Student: The target is a PsbP C-terminal domain-containing protein from Flavobacteriaceae: MKKYILLHLLILLASCATNLKVKQKENTVLENQLNSLEYKLVLPENWHSFLDIHREIGYKPIGQNSKYPDIQIQVRTIPKTKDTNLTLSEVVAKESTNKRFVTDYFREETIIETKFGKTYIVDEKFNMNLKYHIIRHMYFEYNLSFYSYSYYANSASFNKYIDDYGVMFESLKFN

The starting nanobody, numbered sequentially, is: QVQLQESGGGLVQPGGSLRLSCAASGTIRRFFRMGWYRQAPGKERELVASIFESGSILYAESVEGRFTISRDNVKNTLYLQMNSLKPEDTAMYYCRDYFLESWGQGTQVTVSS

The predicted pose of the binder on its target:
Amino acid sequence: MKKYILLHLLILLASCATNLKVKQKENTVLENQLNSLEYKLVLPENWHSFLDIHREIGYKPIGQNSKYPDIQIQVRTIPKTKDTNLTLSEVVAKESTNKRFVTDYFREETIIETKFGKTYIVDEKFNMNLKYHIIRHMYFEYNLSFYSYSYYANSASFNKYIDDYGVMFESLKFN
Amino acid sequence: QVQLQESGGGLVQPGGSLRLSCAASGTIRRFFRMGWYRQAPGKERELVASIFESGSILYAESVEGRFTISRDNVKNTLYLQMNSLKPEDTAMYYCRDYFLESWGQGTQVTVSS
């Protein structure tokens, strides 16, 4: 009995140590990028940060696929083009899904006031790559920069985590 | 400028009822978490109830079953129906819009025999 328990523990520890080494390497890169962020965001207990397939910081619930989660949140600075000085409304108009590869496209835009001032809420729904996407963007200008606070979901995940998206927005601050 | 205006407070006997309202000027509130807080003299402000975008609701343990939070996104109004009021419910009641990080001025509720 004790021999088999110890053997199972050793197998579990070896597998755990291999996964921890890979995770520590990714966590080191992630931690460096997180420390350089110009914003702060408080995650609910069941959420964590990760690097997406483009090596950009995202946030997802525990138990999601490591590279292709069904749900994630991102805070992005929208870069200014070198040739133009766009207004917020012009930035929002240019921020759209490439319709060439999507079907059943729907878009709704609402303007609200938040702690960051005038804010565009853009909801998009569409099929792409045999998957149904439901996406919300909050676009705003703050401290002379343009930001998006985005929620990338599908039919199963949109309602499940939408309140967490709101609570995380409540915690969002820029340096 | 978005402003929150609370109303519906007053003096009521124990066991009575009041309905608080919080009117918000400006935009539709369907995307916002909103809530009611209260502060009794000499105490810290405490959460009474909040309502999320999904319609999920959170109540303080002390008011669960007696108070009901609701909102009307057409009127941009948040409500707190308070039933079976007790002297310990005496406080200034505040409305909060979590996306604006703003408070109303408050409405006084006094429950006394």
């Amino acid at each position: 009995m004790k021999k088999y328990i110890l053997l199972h523990l050793l197998i579990l520890l070896a597998s755990c140590a291999t996964n921890l080494k890979v995770k520590q390497k990714e966590n080191t890169v992630l931690e460096n990028q997180l420390n350089s962020l110009e914003y702060k965001l408080v995650l609910p207990e069941n959420w964590h940060s990760f690097l997406d397939i483009h090596r950009e910081i995202g946030y997802k619930p525990i138990g999601q696929n490591s590279k292709y989660p069904d749900i994630q949140i991102q805070v992005r600075t929208i870069p200014k083009t070198k040739d133009t000085n766009l207004t917020l409304s012009e930035v929002v108009a240019k921020e759209s899904t490439n319709k060439r590869f999507v079907t059943d496209y729907f878009r709704e835009e609402t303007i609200i006031e938040t702690k960051f001032g005038k804010t565009y809420i853009v909801d998009e729904k569409f099929n792409m790559n045999l998957k149904y996407h439901i996406i919300r963007h909050m676009y705003f200008e703050y401290n002379l920069s343009f930001y998006s606070y985005s929620y990338y979901a599908n039919s199963a995940s949109f309602n499940k985590y939408i309140d967490d998206y709101g609570v995380m927005f409540e915690s969002l601050k820029f340096n | 400028q978005v402003q929150l205006q609370e109303s519906g407070g007053g003096l009521v006997q124990p066991g009575g009822s009041l309905r608080l309202s919080c009117a918000a000027s400006g935009t539709i509130r369907r995307f916002f978490r909103m809530g009611w807080y209260r502060q009794a003299p000499g105490k810290e402000r405490e959460l009474v109830a909040s309502i999320f975008e999904s319609g999920s609701i959170l109540y303080a343990e002390s008011v669960e079953g007696r108070f009901t939070i609701s909102r009307d996104n057409v009127k941009n109004t948040l409500y707190l129906q308070m039933n079976s009021l007790k002297p310990e419910d005496t406080a200034m009641y505040y409305c909060r819009d979590y996306f604006l990080e703003s408070w109303g001025q408050g409405t006084q509720v006094t429950v006394s025999s």

Tutor: All structures and binding outcomes here are computed predictions, not measurements.

Student: The first candidate combines R29S in CDR1 with F99Y and L100S in CDR3. R29 has no steady contact, and L100 rests against the target's E113 and T114. F99 packs on the target's M138, G166, F169 and E170, with a backbone hydrogen bond to K115. What happens?

Tutor: Predicted binding is improved, so this becomes the reference. Y99 keeps the phenylalanine's contacts, S100 touches only T114, and S29 stays free. Serine may suit those polar target neighbors better than leucine, but no substitution is isolated.

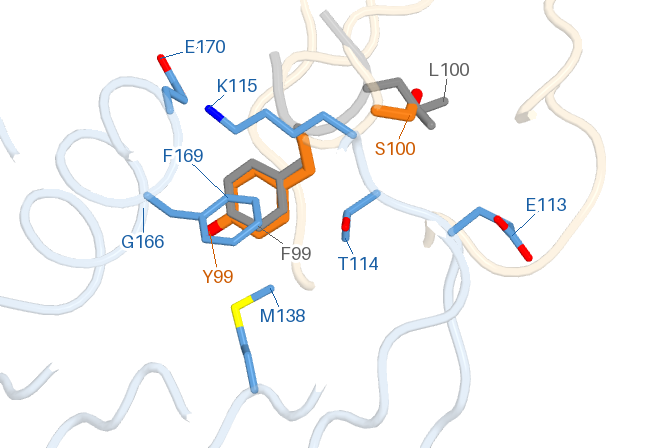
F99Y and L100S near the target's T114, M138 and F169, with old side chains gray, new ones orange and target residues blue. Only one of the repeated predictions is pictured each time, with dashes for its possible hydrogen bonds; some don't hold up in repeat predictions, and the text doesn't count them.

Student: What about E101Y in CDR3? The glutamate packs against the target's K115 and forms a salt bridge with it.

Tutor: Predicted affinity decreases sharply, and no reliable binding arrangement emerges. Tyrosine has no negative charge to pair with the lysine, which suggests that the salt bridge matters.

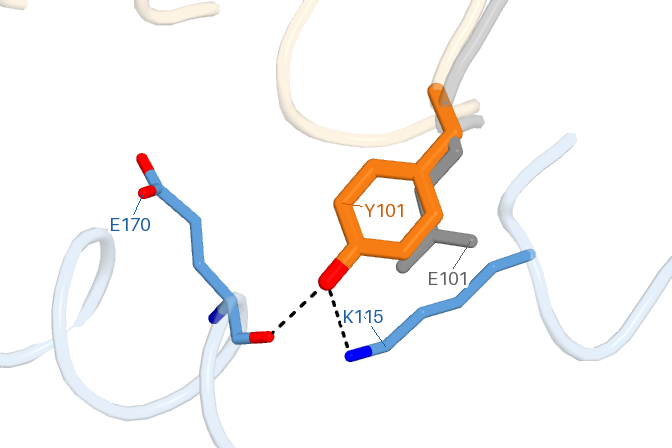
E101Y with the target's K115 and E170.

Student: Next are F31I, E53K and Y99L. F31 packs on the target's T110, I121 and R136, E53 in CDR2 pairs with R136, and Y99 covers the M138 and F169 patch.

Tutor: This is a far poorer predicted binder, and its placement is uncertain. Lysine would put a positive charge beside the target's arginine, a plausible cause, though two aromatic rings disappear too.

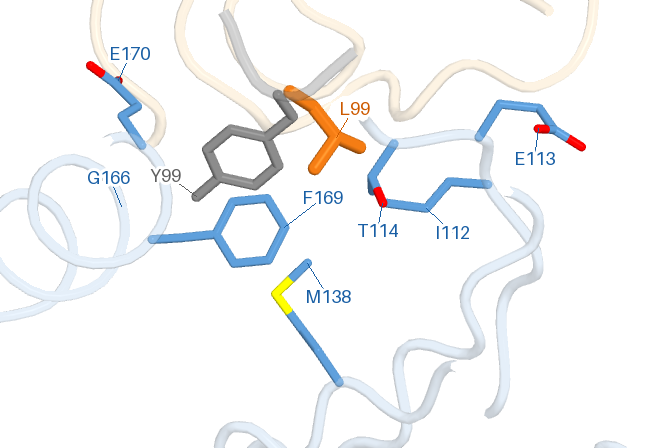
Y99L overlaid on the earlier pose, near the target's M138 and F169.

Student: And S54Y, Y98N and E101Q? S54 hydrogen-bonds to the target's D163 through backbone and side chain, Y98 lies against its E170, and E101 pairs with its K115.

Tutor: It is predicted to bind much worse, with no trustworthy complex to inspect. Glutamine removes the charge at 101, and tyrosine may be too bulky at 54, but their effects can't be separated from that of Y98N.

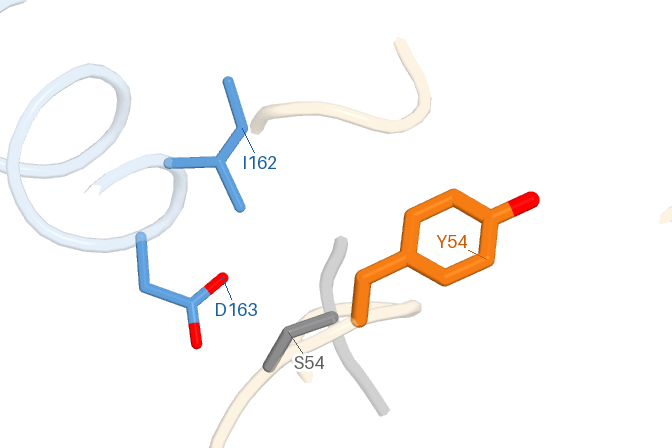
S54Y overlaid on the earlier pose, beside the target's I162 and D163.

Student: How does S56R fare? This CDR2 serine also hydrogen-bonds to the target's D163.

Tutor: Predicted affinity increases, and the candidate becomes the reference. R56 forms a salt bridge with D163, so the gain probably comes from offering that acidic helix residue an opposite charge.

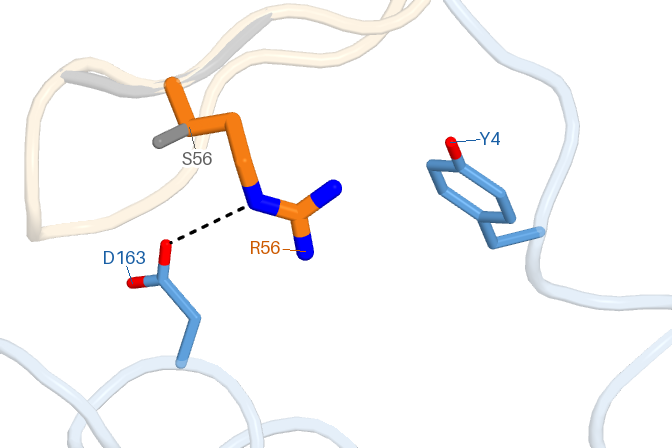
S56R with the target's Y4 and D163, the old binder overlaid on the new pose.

Student: Now take F31Y, R56G and Y99L. F31 sits on the target's T110, I121 and R136, R56 pairs with D163, and Y99 lies across M138, G166, F169 and E170.

Tutor: Predicted binding is reduced. Y31 adds a hydrogen bond to T110, but G56 loses its contact. L99 keeps the backbone bond to K115 while packing on just T114 and F169, and the binder's F32 moves from the target's I112 toward M138, Y165 and G166. The missing salt bridge is a likely contributor.

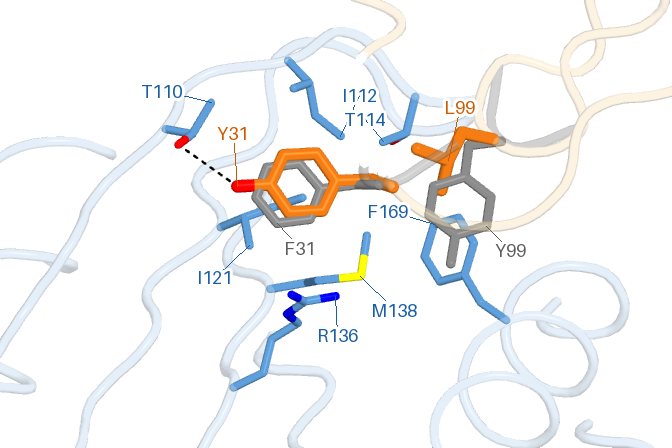
Y99L and F31Y among the target's T110, I121, R136 and F169.

Student: What of F31I, E53S and Y98M? Those positions currently meet the target's I121 patch, R136 and E170, respectively.

Tutor: It is expected to be a much weaker binder. I31 touches only I121, M98 still packs on E170, and S53 trades the R136 salt bridge for a hydrogen bond to D163. That neutral bond may be a poor replacement, though the other substitutions could share the cost.

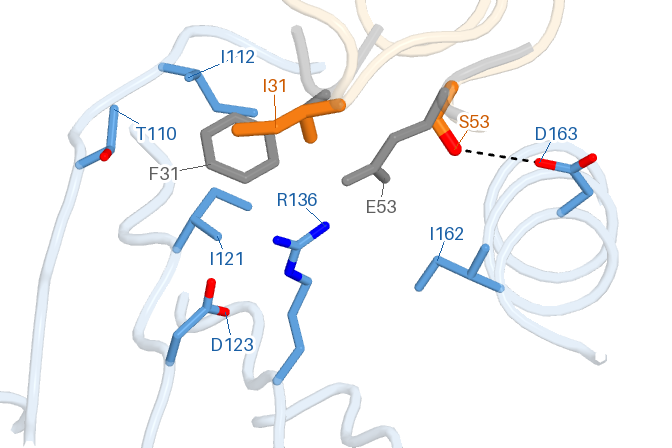
F31I and E53S near the target's I121, R136 and D163.

Student: Then come F31L, R33N and S100R. F31 packs around the target's I121, R33 in CDR1 forms a salt bridge with its E170, and S100 touches its T114.

Tutor: This candidate is predicted to bind worse. The nanobody shifts: L31 loses steady contact, N33 only grazes D163 and G166, and R100 settles on I112. Asparagine may be too short to reach E170, but the movement makes it hard to single out a cause.

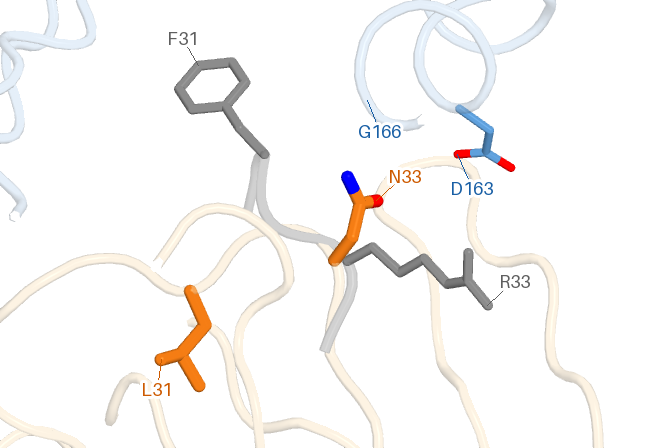
F31L and R33N with the target's D163 and G166, the old binder overlaid on the new pose.

Student: How about T27I, R33I and L58I? T27 in CDR1 brushes the target's I112, R33 pairs with its E170, and L58 in CDR2 has no lasting contact.

Tutor: Predicted affinity decreases. I27 packs on I112, I33 packs on G166, and I58 stays free. The binder's R96 takes over pairing with E170, while its R56 loses the bridge to D163. That rearrangement may outweigh the added packing.

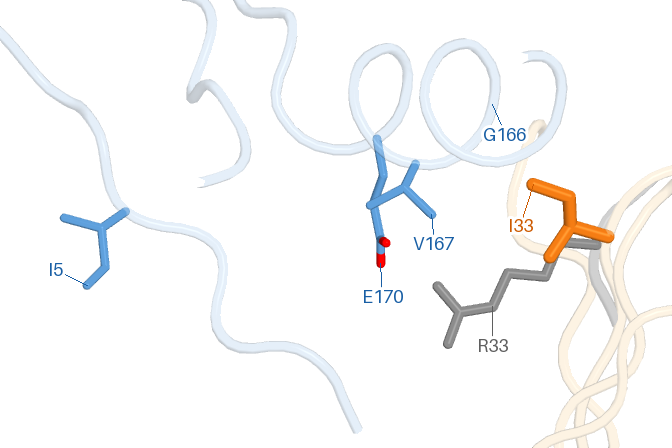
R33I near the target's G166, V167 and E170.

Student: Consider R30I, S54D and L58E. R30 sits near the target's like-charged R136, S54 bonds to its D163, and L58 is free.

Tutor: Predicted binding is greatly reduced, and the model finds no convincing way to seat the nanobody. Removing R30 might relieve repulsion, but aspartate at 54 would face another aspartate, possibly a larger penalty.

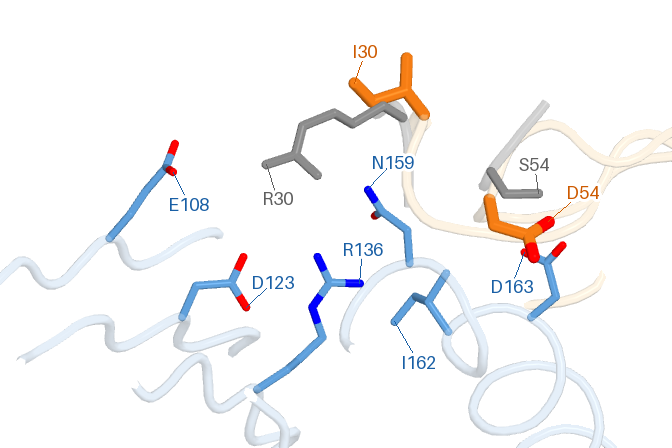
R30I and S54D overlaid on the earlier pose, near the target's R136 and D163.

Student: What follows from F32W, L58V and E101D? F32 packs on the target's I112, L58 has no partner, and E101 pairs with the target's K115.

Tutor: The result is a poorer predicted binder. W32 still touches I112 and V58 remains free, but D101 loses K115, and the binder's F52 loses the target's V167. Aspartate is one carbon shorter than glutamate, so reach may matter at 101 as well as charge.

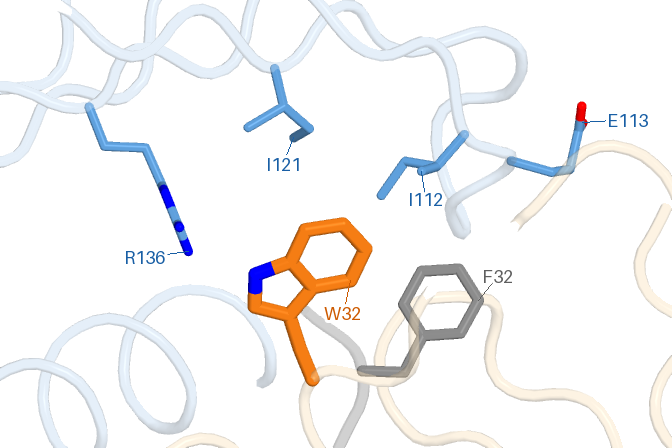
F32W near the target's I112 and I121.

Student: And R33Y alone, replacing the arginine that pairs with the target's E170?

Tutor: Predicted binding is essentially unchanged, so the reference stays. Y33 hydrogen-bonds to E170 and packs on it and G166, while the binder's F32 and F52 lose I112 and V167, respectively. A ring with a hydroxyl can apparently stand in for the salt bridge.

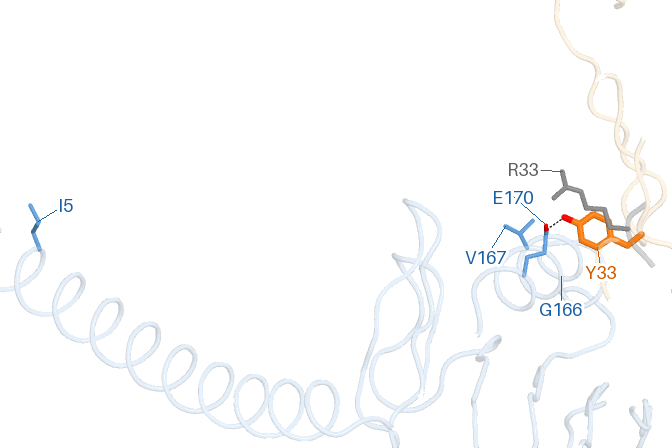
R33Y with the target's G166, V167 and E170.

Student: Suppose R33Y comes with I28V and F31L. R33 pairs with the target's E170, I28 has no steady contact, and F31 packs on the target's T110, I121 and R136.

Tutor: This is expected to be a stronger binder, and all three substitutions enter the reference. Y33 bonds to E170 and covers G166 and V167, V28 grazes I111, and L31 has no steady contact. The binder's T27 now packs on I111 and I112 and makes a backbone-to-backbone hydrogen bond with E113. Since R33Y alone is neutral, the smaller side chains may let CDR1 settle along that target strand, though F31L also appears in a poorer candidate.

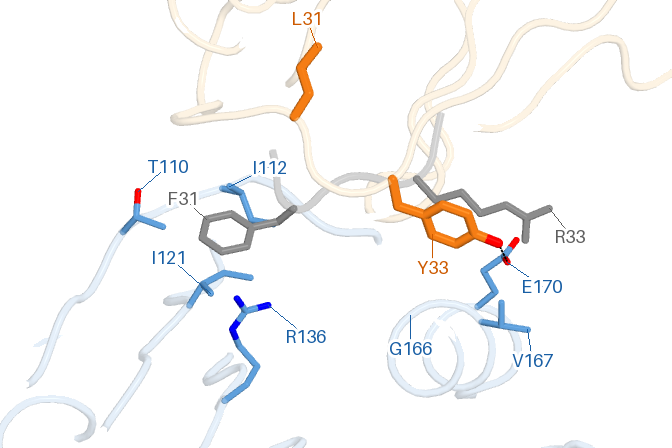
R33Y and F31L near the target's I121, V167 and E170.

Student: What about Y33G, E53S and E101I? Y33 covers the target's G166, V167 and E170, and E101 pairs with its K115. E53 pairs with R136 and now also contacts I162 and D163.

Tutor: Predicted affinity falls steeply, and the complex is too uncertain to read. Removing two salt bridges and a packed ring together probably costs too much.

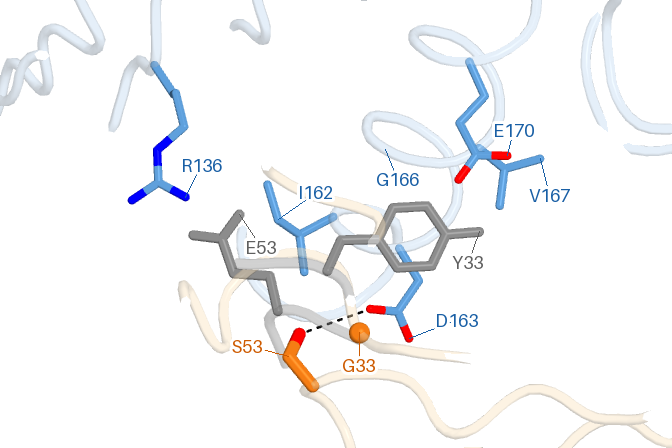
E53S and Y33G near the target's R136, D163 and E170.

Student: And E53S with Y99F and S100G? E53 pairs with the target's R136, Y99 packs on M138, G166 and F169, and S100 touches E113 and T114.

Tutor: It is predicted to bind far worse, without a dependable placement. Phenylalanine at 99 is compatible with the starting complex, so suspicion falls more on losing E53 or on glycine loosening CDR3.

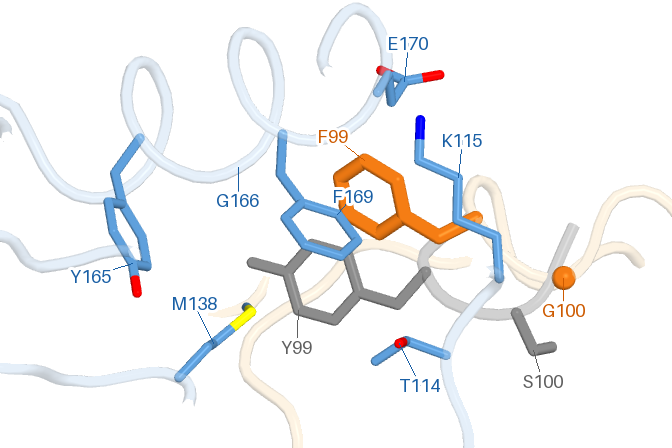
Y99F and S100G overlaid on the earlier pose, near the target's T114, M138 and F169.

Student: Next are F52Y, Y98M and S100G. F52 in CDR2 packs on the target's D163 and V167, Y98 on E170, and S100 on E113 and T114.

Tutor: Predicted binding is reduced. Y52 keeps both contacts, but M98 and G100 only skim the target. Looser CDR3 packing may be responsible, although a cost from the new hydroxyl can't be excluded.

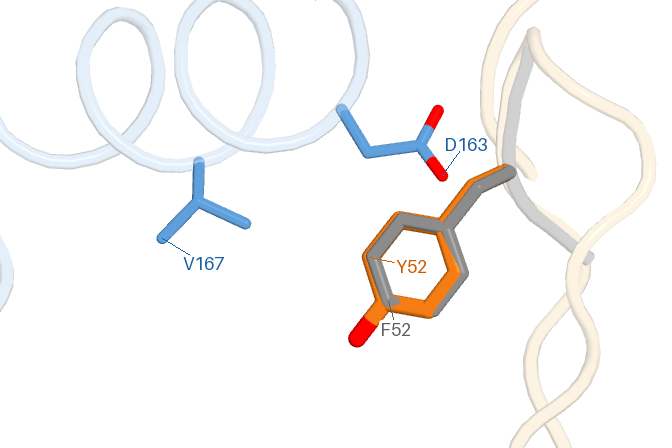
F52Y against the target's D163 and V167.

Student: What does Y99L do alone? The tyrosine packs on the target's M138, G166 and F169, and its backbone bonds to K115.

Tutor: Predicted affinity stays about the same, and the reference keeps Y99. Leucine loses G166 but retains M138, F169 and the backbone bond. The site seems to accept hydrophobic bulk without a ring, which points toward the accompanying substitutions in the earlier Y99L candidates.

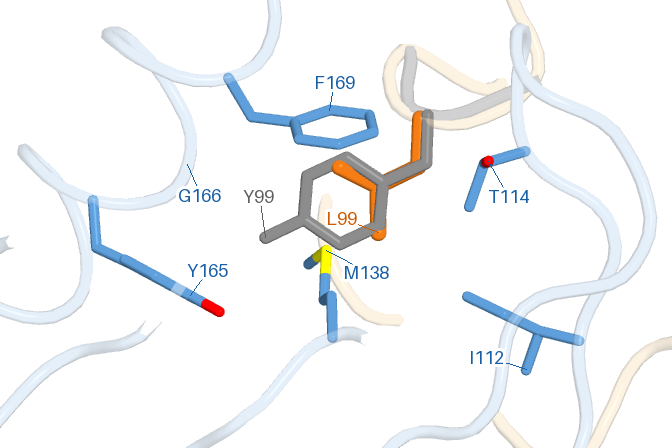
Y99L near the target's M138, G166 and F169.

Student: And F52H, replacing the ring that lies on the target's D163 and V167?

Tutor: It is expected to be a far weaker binder, with no credible bound structure. Histidine is smaller and more polar, so it probably covers the valine and neighboring helix surface poorly.

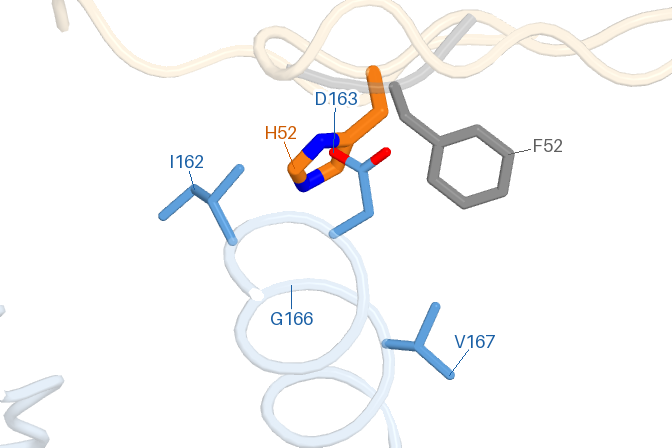
F52H overlaid on the earlier pose, near the target's D163 and V167.

Student: Which design is best overall?

Tutor: The reference carrying I28V, R29S, F31L, R33Y, S56R, F99Y and L100S. It has a confidently modelled interface and is predicted to bind far better than the start: QVQLQESGGGLVQPGGSLRLSCAASGTVSRLFYMGWYRQAPGKERELVASIFESGRILYAESVEGRFTISRDNVKNTLYLQMNSLKPEDTAMYYCRDYYSESWGQGTQVTVSS

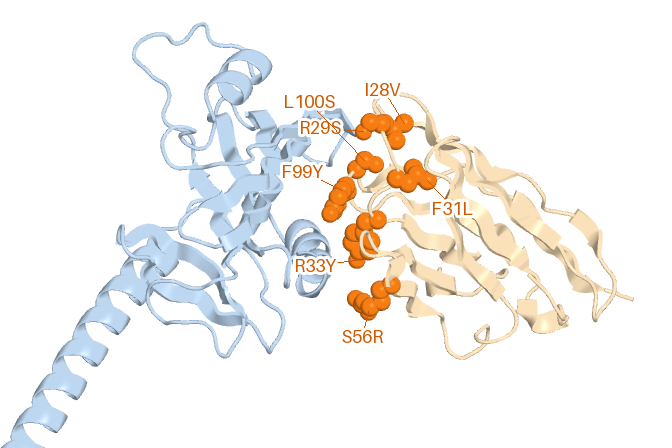
The final complex, with the target pale blue, the binder pale orange and side chains that differ from the start as orange spheres.

Student: So what does this target want from a binder?

Tutor: The predictions favor matching its charges: glutamate at binder position 101 for K115, arginine at 56 for D163, and probably glutamate at 53 for R136, though 53 never changes alone. Along the target's helix, they favor phenylalanine at 52, small polar serine at 54, and tyrosine or arginine at 33 to reach E170, with tyrosine at 98 packed alongside. Position 99 takes a sizable hydrophobic side chain against M138 and F169, while CDR1 appears to benefit from lying along the strand at I111 to E113.

The predictions argue against tyrosine at 101 and histidine at 52. Less certainly, because these come from combined substitutions, they disfavor shortening 101, removing the acid at 53, adding bulk or negative charge at 54, and placing glycine at 100.